An arginine on a helix of the target, the delta subunit of DNA polymerase III from Gammaproteobacteria, puts a positive charge beside a stretch of leucine, isoleucine and alanine side chains. A 68-residue minibinder lays two helices across this site. All structures and outcomes here are computed, with each effect resting on a model's assessment of the interface rather than on measurement.

Target sequence: MQADSSASLLATIYSRCQVWNLPTPSEQMAQEWLKTQCETEIQEISTALAMGLGRPLIALEILQQGLTEQRKDFLRQFWRFYRRRSLLELLPLFDKEHYIRQLDWILAFLADSLKHKLDINSYRQVADLGRGIEQFSDEQTALGLLQAIKIIQKVRSDLLSINGVNVELMLLEGLTKLVTDVFEK

Starting binder: YIRSPYEIYRDQQYKILDVLLNQLQEIDDQKKEIEDKKDDDKDDDDIKELKKKEKIVIEKVKIVLIKL

A model of the two together, with the target as the first chain:
Amino acid sequence: MQADSSASLLATIYSRCQVWNLPTPSEQMAQEWLKTQCETEIQEISTALAMGLGRPLIALEILQQGLTEQRKDFLRQFWRFYRRRSLLELLPLFDKEHYIRQLDWILAFLADSLKHKLDINSYRQVADLGRGIEQFSDEQTALGLLQAIKIIQKVRSDLLSINGVNVELMLLEGLTKLVTDVFEK
Amino acid sequence: YIRSPYEIYRDQQYKILDVLLNQLQEIDDQKKEIEDKKDDDKDDDDIKELKKKEKIVIEKVKIVLIKL
């Protein structure tokens, strides 16, 4: 049946395009618009769009503020903090004004690590640090990754809801719990 | 502090993950109790049931993670 063979071939081609993670039409339009707004490479534009959860105006702000590189640098130091069990690798790098955003970056790293642990092929927020995510995921249990997410989310929530709190102390306590309750177990 | 609709949605997903974590910890605690007693074929059936419950909770975790 020649028609059946042709339909099967088209399905195979379509499936391979999806495996290569080709952007959707609306994502491609956002990428093209962002190219007109800034002089950056398509890979950094794709990263910023992922950081903004597909919202092109948010992605533009991310690009204009240099947040793609800042996140990469910050999460590399989160990785060094993990490898060395040393708060000095990360705690001094929390920004006085933007620490909530930095906690959100850690949460994205942890969520992507748990997605990798559980073999979920869905959207990755931190695709530019995939090797670190894979290694972190391989070295931790699913329960440990869930506990890490709980620890960081509680710090984030408390910092947003409690007036007059010592931010550095709360960050110190949360990072210490990651070491004692997650990294060393 | 006024959260955007997106932040509210994300915070709800994290709350669900916390509940699921508590369920997984409870299952682990029950497994440890069975291991401490040892040497009972009924304990093997209990462990199989706990692993079944654990798998169900992990599937719920996967559903939440897709939304993040």

That arginine is Arg156, and it forms salt bridges with Glu7 and Asp11 of the binder's first helix. Further along this helix, Tyr14, Leu17 and Leu21 cover the target from Leu107 to Leu146, while the second helix brings Leu65 against the target's Leu114. Each trial makes substitutions in the running best, initially the starting binder, and is compared with it.

The first trial combines Arg10Tyr, Tyr14Met and Leu68Val, and is predicted to diminish binding sharply. Position 10 loses its salt bridge to the target's Asp104. Tyr14 lay against the target's Leu107, Ile149 and Gln153, whereas methionine only grazes the last two. The binder's terminal residue also loses a backbone hydrogen bond to the target's Gln125. Any of these losses could contribute.

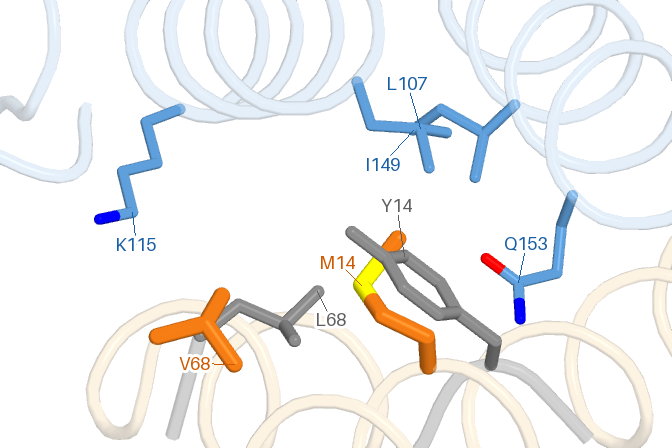
Tyr14Met and Leu68Val near the target's Leu107, Lys115, Ile149 and Gln153, with old side chains gray, new ones orange and target residues blue. In every panel, a dashed line is a polar contact in that particular model; the text follows the consensus of the predictions, so the two can differ.

With Tyr1Gln, Leu21Ala and Glu35Arg, predicted binding stays about the same. Gln1 lets go of the target's Leu160, and Ala21 keeps the target's Leu146 but no longer reaches Gln147 or Lys150. Position 35 makes no lasting contact either way.

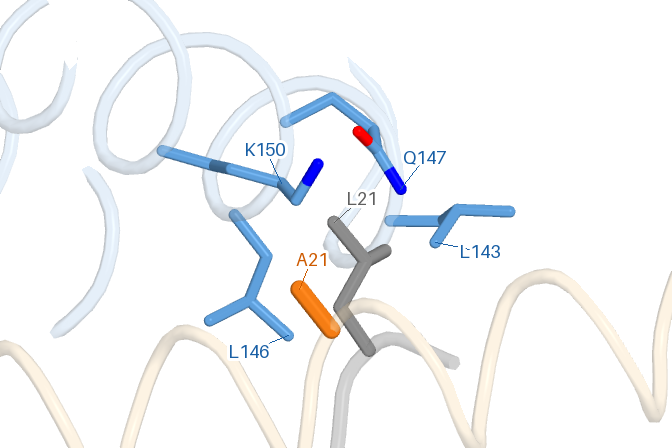
Leu21Ala beside the target's Leu143, Leu146, Gln147 and Lys150.

Leu21Ala alone leaves the binder about as likely to bind, by the model. Again only the contact with the target's Leu146 remains, suggesting that the leucine's extra reach adds little.

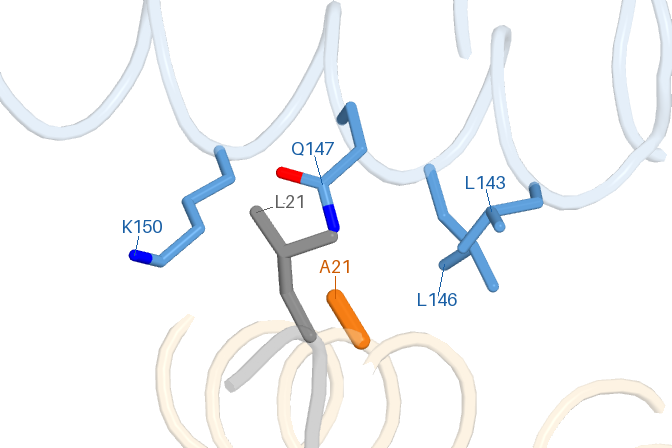
Leu21Ala with the target's Leu146 and neighboring Leu143, Gln147 and Lys150.

Asp11Gly, Tyr14Phe and Leu65Phe together make the binder far less likely to bind, by the model. Glycine gives up the salt bridge to the target's Arg156 and is generally poor at supporting a helix. Phe14 loses the target's Leu107, while Phe65 trades the target's Ile120 for Ala111 and Ile149. The binder shifts, perhaps to accommodate the larger ring at 65, and its Leu17 leaves the target's Leu146.

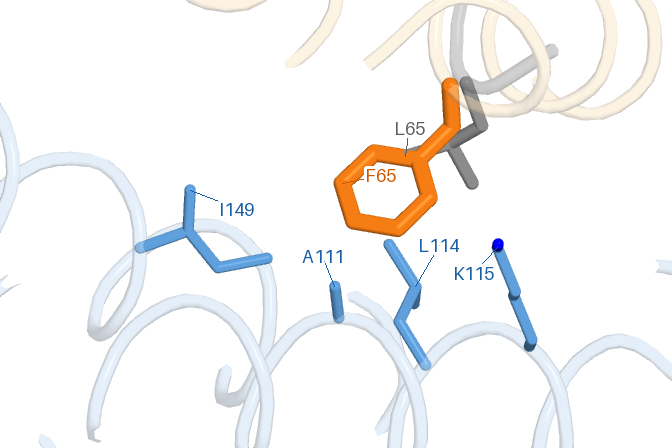
Leu65Phe near the target's Ala111, Leu114, Lys115 and Ile149, with the old binder laid onto the new pose.

A large drop in predicted binding follows Tyr1Met, Tyr14Glu and Ile58Phe. Glu14 pairs with the target's Arg156, but Asp11 loses that partner, and the tyrosine's contacts with the target's Leu107 and Ile149 disappear. Met1 loses its hold, while Phe58 settles against the target's Leu118 and Ala142. A carboxylate is probably a poor replacement for a ring covering nonpolar surface.

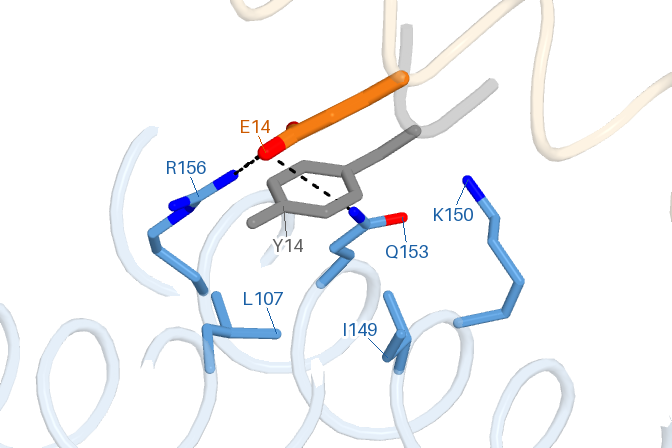
Tyr14Glu among the target's Leu107, Ile149, Gln153 and Arg156.

The trial of Tyr14Phe, Leu21Phe and Asp28Lys brings no appreciable change in predicted binding. This time Phe14 retains all the tyrosine's partners, so the hydroxyl seems dispensable in this design. Phe21 adds contact with the target's Leu143, which Lys28 now only brushes.

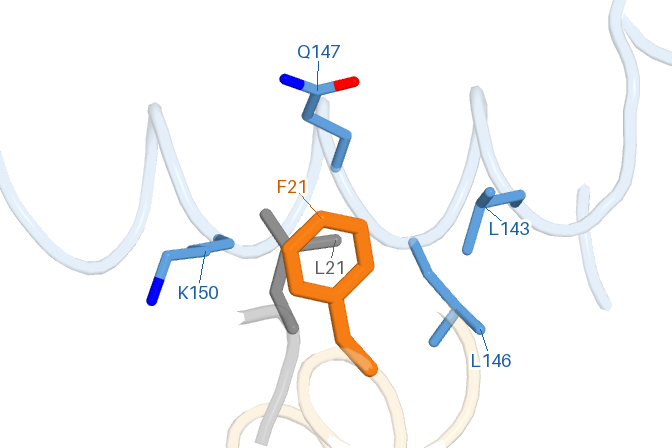
Leu21Phe beside the target's Leu143, Leu146, Gln147 and Lys150.

Asp28Glu is predicted to leave binding essentially unchanged. The longer acid loses touch with the target's Leu143, a contact that appears to matter little.

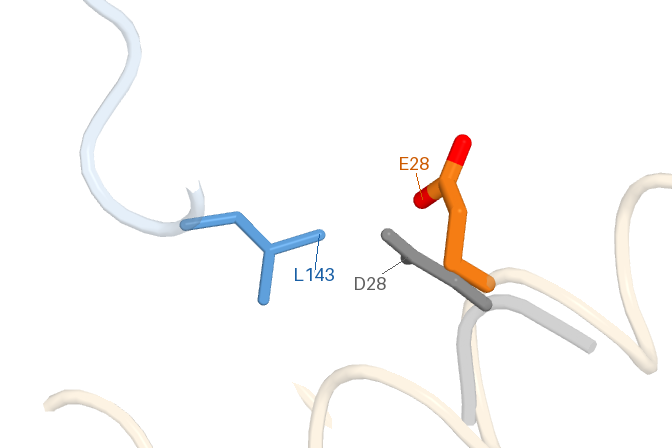
Asp28Glu near the target's Leu143.

After Tyr9His, Lys37Ala and Asp45Pro, the binder is no more or less likely to bind, by the model. None of these positions holds the target before or after. The hydrogen bond from binder Leu68 to target Gln125 disappears without evident cost.

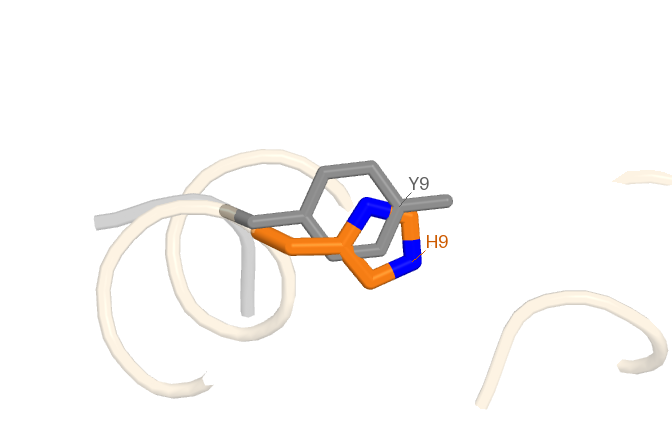
Tyr9His, with no target residue close enough to draw.

Tyr1Asn, Tyr14Leu and Lys62Val are predicted to diminish binding greatly. The model finds no reliable placement for this binder, so there are no new contacts to explain the result. The substitutions remove the ring at 14, along with side chains that rested on the target's Leu160, Leu118 and Ile120.

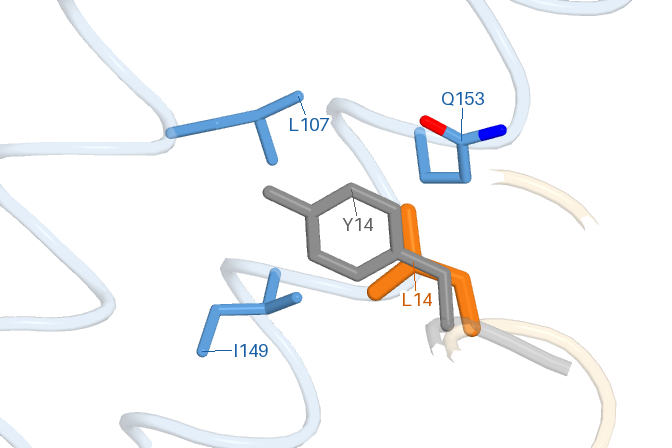
Tyr14Leu with the target's Leu107, Ile149 and Gln153.

Next, Tyr6Glu, Tyr9His and Leu21Ala are predicted to boost binding, and all three enter the running best. Glu6 keeps the tyrosine's contact with the target's Leu53 and adds Arg55, whose positive charge may suit an acid. His9 remains off the interface, and Ala21 touches the target's Leu146. Binder Leu17 gains the target's Ile149, while Asp18 loses its salt bridge to the target's Lys150 and Leu68 loses its hydrogen bond. The earlier neutral results with His9 and Ala21 point toward Glu6, but no trial isolates it.

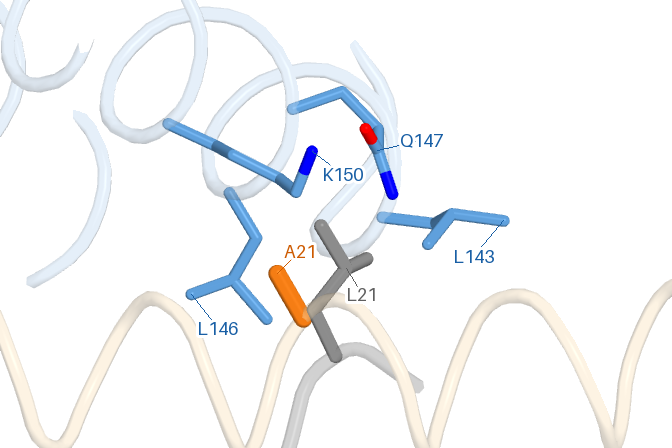
Leu21Ala facing the target's Leu143, Leu146, Gln147 and Lys150.

With Asp18Ala added, the binder is more likely to bind, by the model, and this becomes the running best. Asp18 was touching the target's Lys150 without a salt bridge. Alanine keeps that contact, and binder Ala21 and Asn22 now join it. Binder Tyr14 leaves the target's Ile149 and Gln153, lying against Leu107 and Ala111 with hydrogen bonds to Gln125 and the Leu107 backbone. A small, helix-favoring residue may fit the lysine's hydrocarbon stem better than an unpaired acid does.

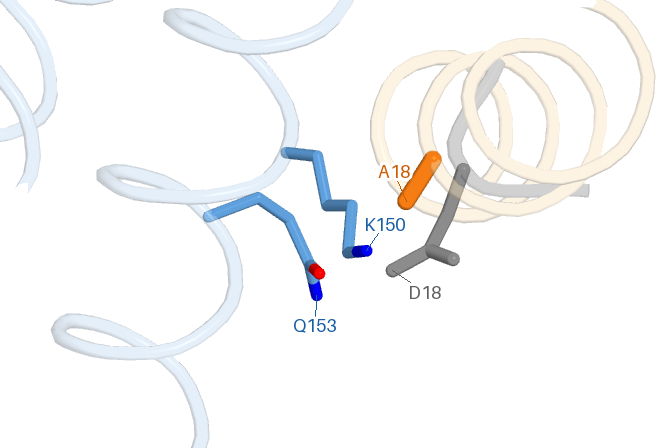
Asp18Ala beside the target's Lys150 and Gln153.

Arg10Lys, Leu17Glu and Leu68Tyr yield a binder far less likely to bind, by the model. Lys10 keeps the charge but not the salt bridge to the target's Asp104, and Tyr68 makes no lasting contact. Glu17 loses the target's Ile149 and sets a charge against Leu146, which is probably costly. Binder Tyr14 also returns to its earlier partners, losing its hydrogen bond to the target's Gln125.

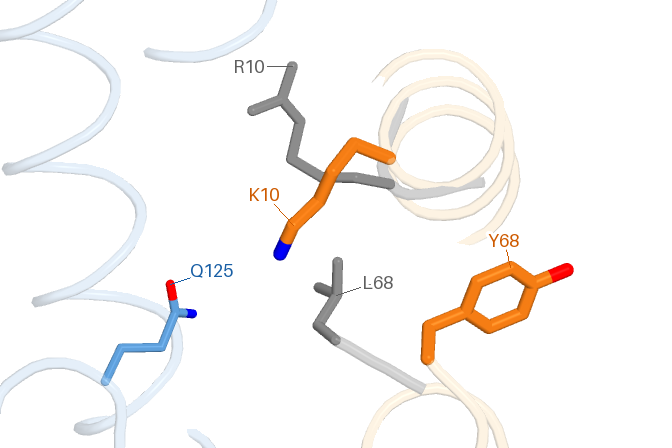
Leu68Tyr and Arg10Lys with the target's Gln125, the old binder laid onto the new pose.

Predicted binding holds level with Ile8Lys. Neither side chain engages the target, and a new salt bridge from binder Glu7 to target Arg55 brings no clear benefit.

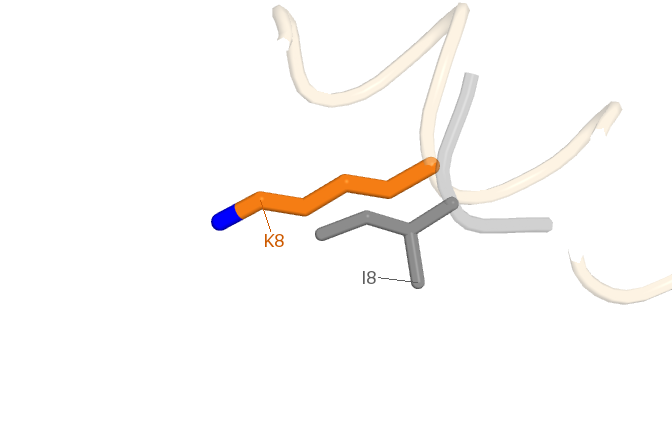
Ile8Lys, with no target residue within drawing range.

The combination of Tyr14Asn, Gln25Val and Leu65Trp is predicted to diminish binding severely. Asn14 loses the tyrosine's hydrogen bonds and only skims the surface, and Val25 cannot form the glutamine's hydrogen bond to the target's Gln147. Trp65 keeps the leucine's partners and adds the target's Ala111, but the binder shifts, as it did with Phe65. Crowding is plausible, although both trials also change position 14.

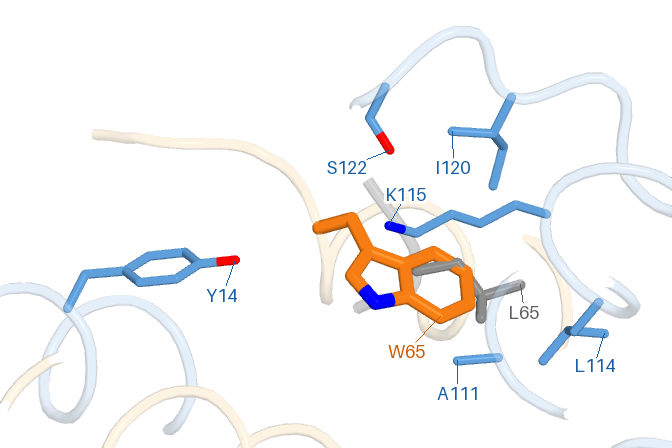
Leu65Trp among the target's Ala111, Leu114, Lys115 and Ile120, with the old binder laid onto the new pose.

Arg10Met, Leu17Ala and Leu68Ile have little net effect on predicted binding. Met10 contacts the target's Leu53, giving up the bridge to Asp104 but also ending the repulsion from Arg156. Ala17 only grazes the target's Leu146 and Ile149, and position 68 stays marginal. Binder Glu7 pairs with the target's Arg55, so gains may offset losses.

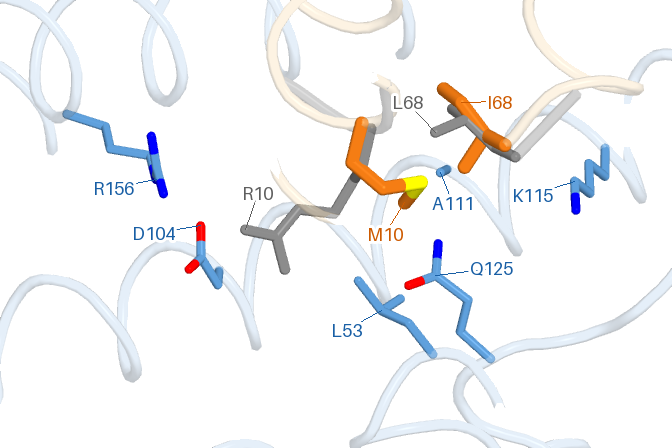
Arg10Met and Leu68Ile with the target's Leu53, Asp104, Lys115, Gln125 and Arg156.

With Glu7Phe, Tyr14Ala and Leu17Ile, the binder is less likely to bind, by the model. Ala14 reaches only the target's Gln153, losing the ring's contacts and hydrogen bonds. Ile17 spreads onto the target's Lys150 and Gln153, while Phe7 merely brushes its Leu160. Binder Asp11 loses its bridge to the target's Arg156, and the wider contact at 17 apparently fails to compensate.

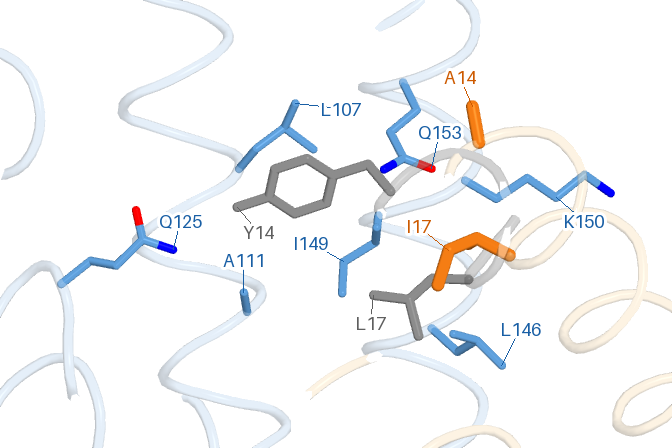
Leu17Ile and Tyr14Ala near the target's Leu107, Ala111, Gln125, Leu146 and Ile149.

The best design overall carries Tyr6Glu, Tyr9His, Asp18Ala and Leu21Ala. Its interface is confidently modelled, and it is predicted to bind better than the starting binder.

Final binder: YIRSPEEIHRDQQYKILAVLANQLQEIDDQKKEIEDKKDDDKDDDDIKELKKKEKIVIEKVKIVLIKL

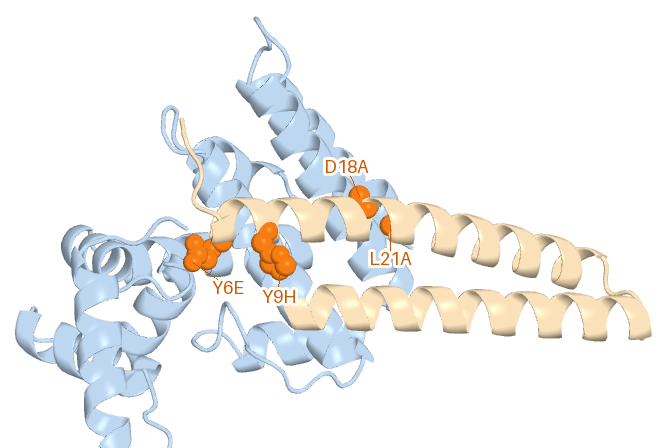
The final complex, with the target pale blue, the binder pale orange and side chains that differ from the start as orange spheres.

For this target, the predictions favor an aromatic ring at binder position 14, against the target's Leu107. Every nonaromatic replacement accompanies a predicted loss, though always alongside other substitutions. They also favor keeping Asp11 paired with the target's Arg156, an uncharged side chain at 17 over its Leu146 and Ile149, and leucine at 65 against its Leu114, Lys115 and Ile120. Alanine at 18, beside the target's Lys150, has the most direct support, while glutamate at 6, near its Arg55, is a reasonable inference. Position 21 accepts small or large nonpolar residues, and the salt bridge from position 10 appears replaceable. The predictions argue against small or acidic residues at 14, an acid at 17 and bulky rings at 65, with the caution that none of these is tested alone.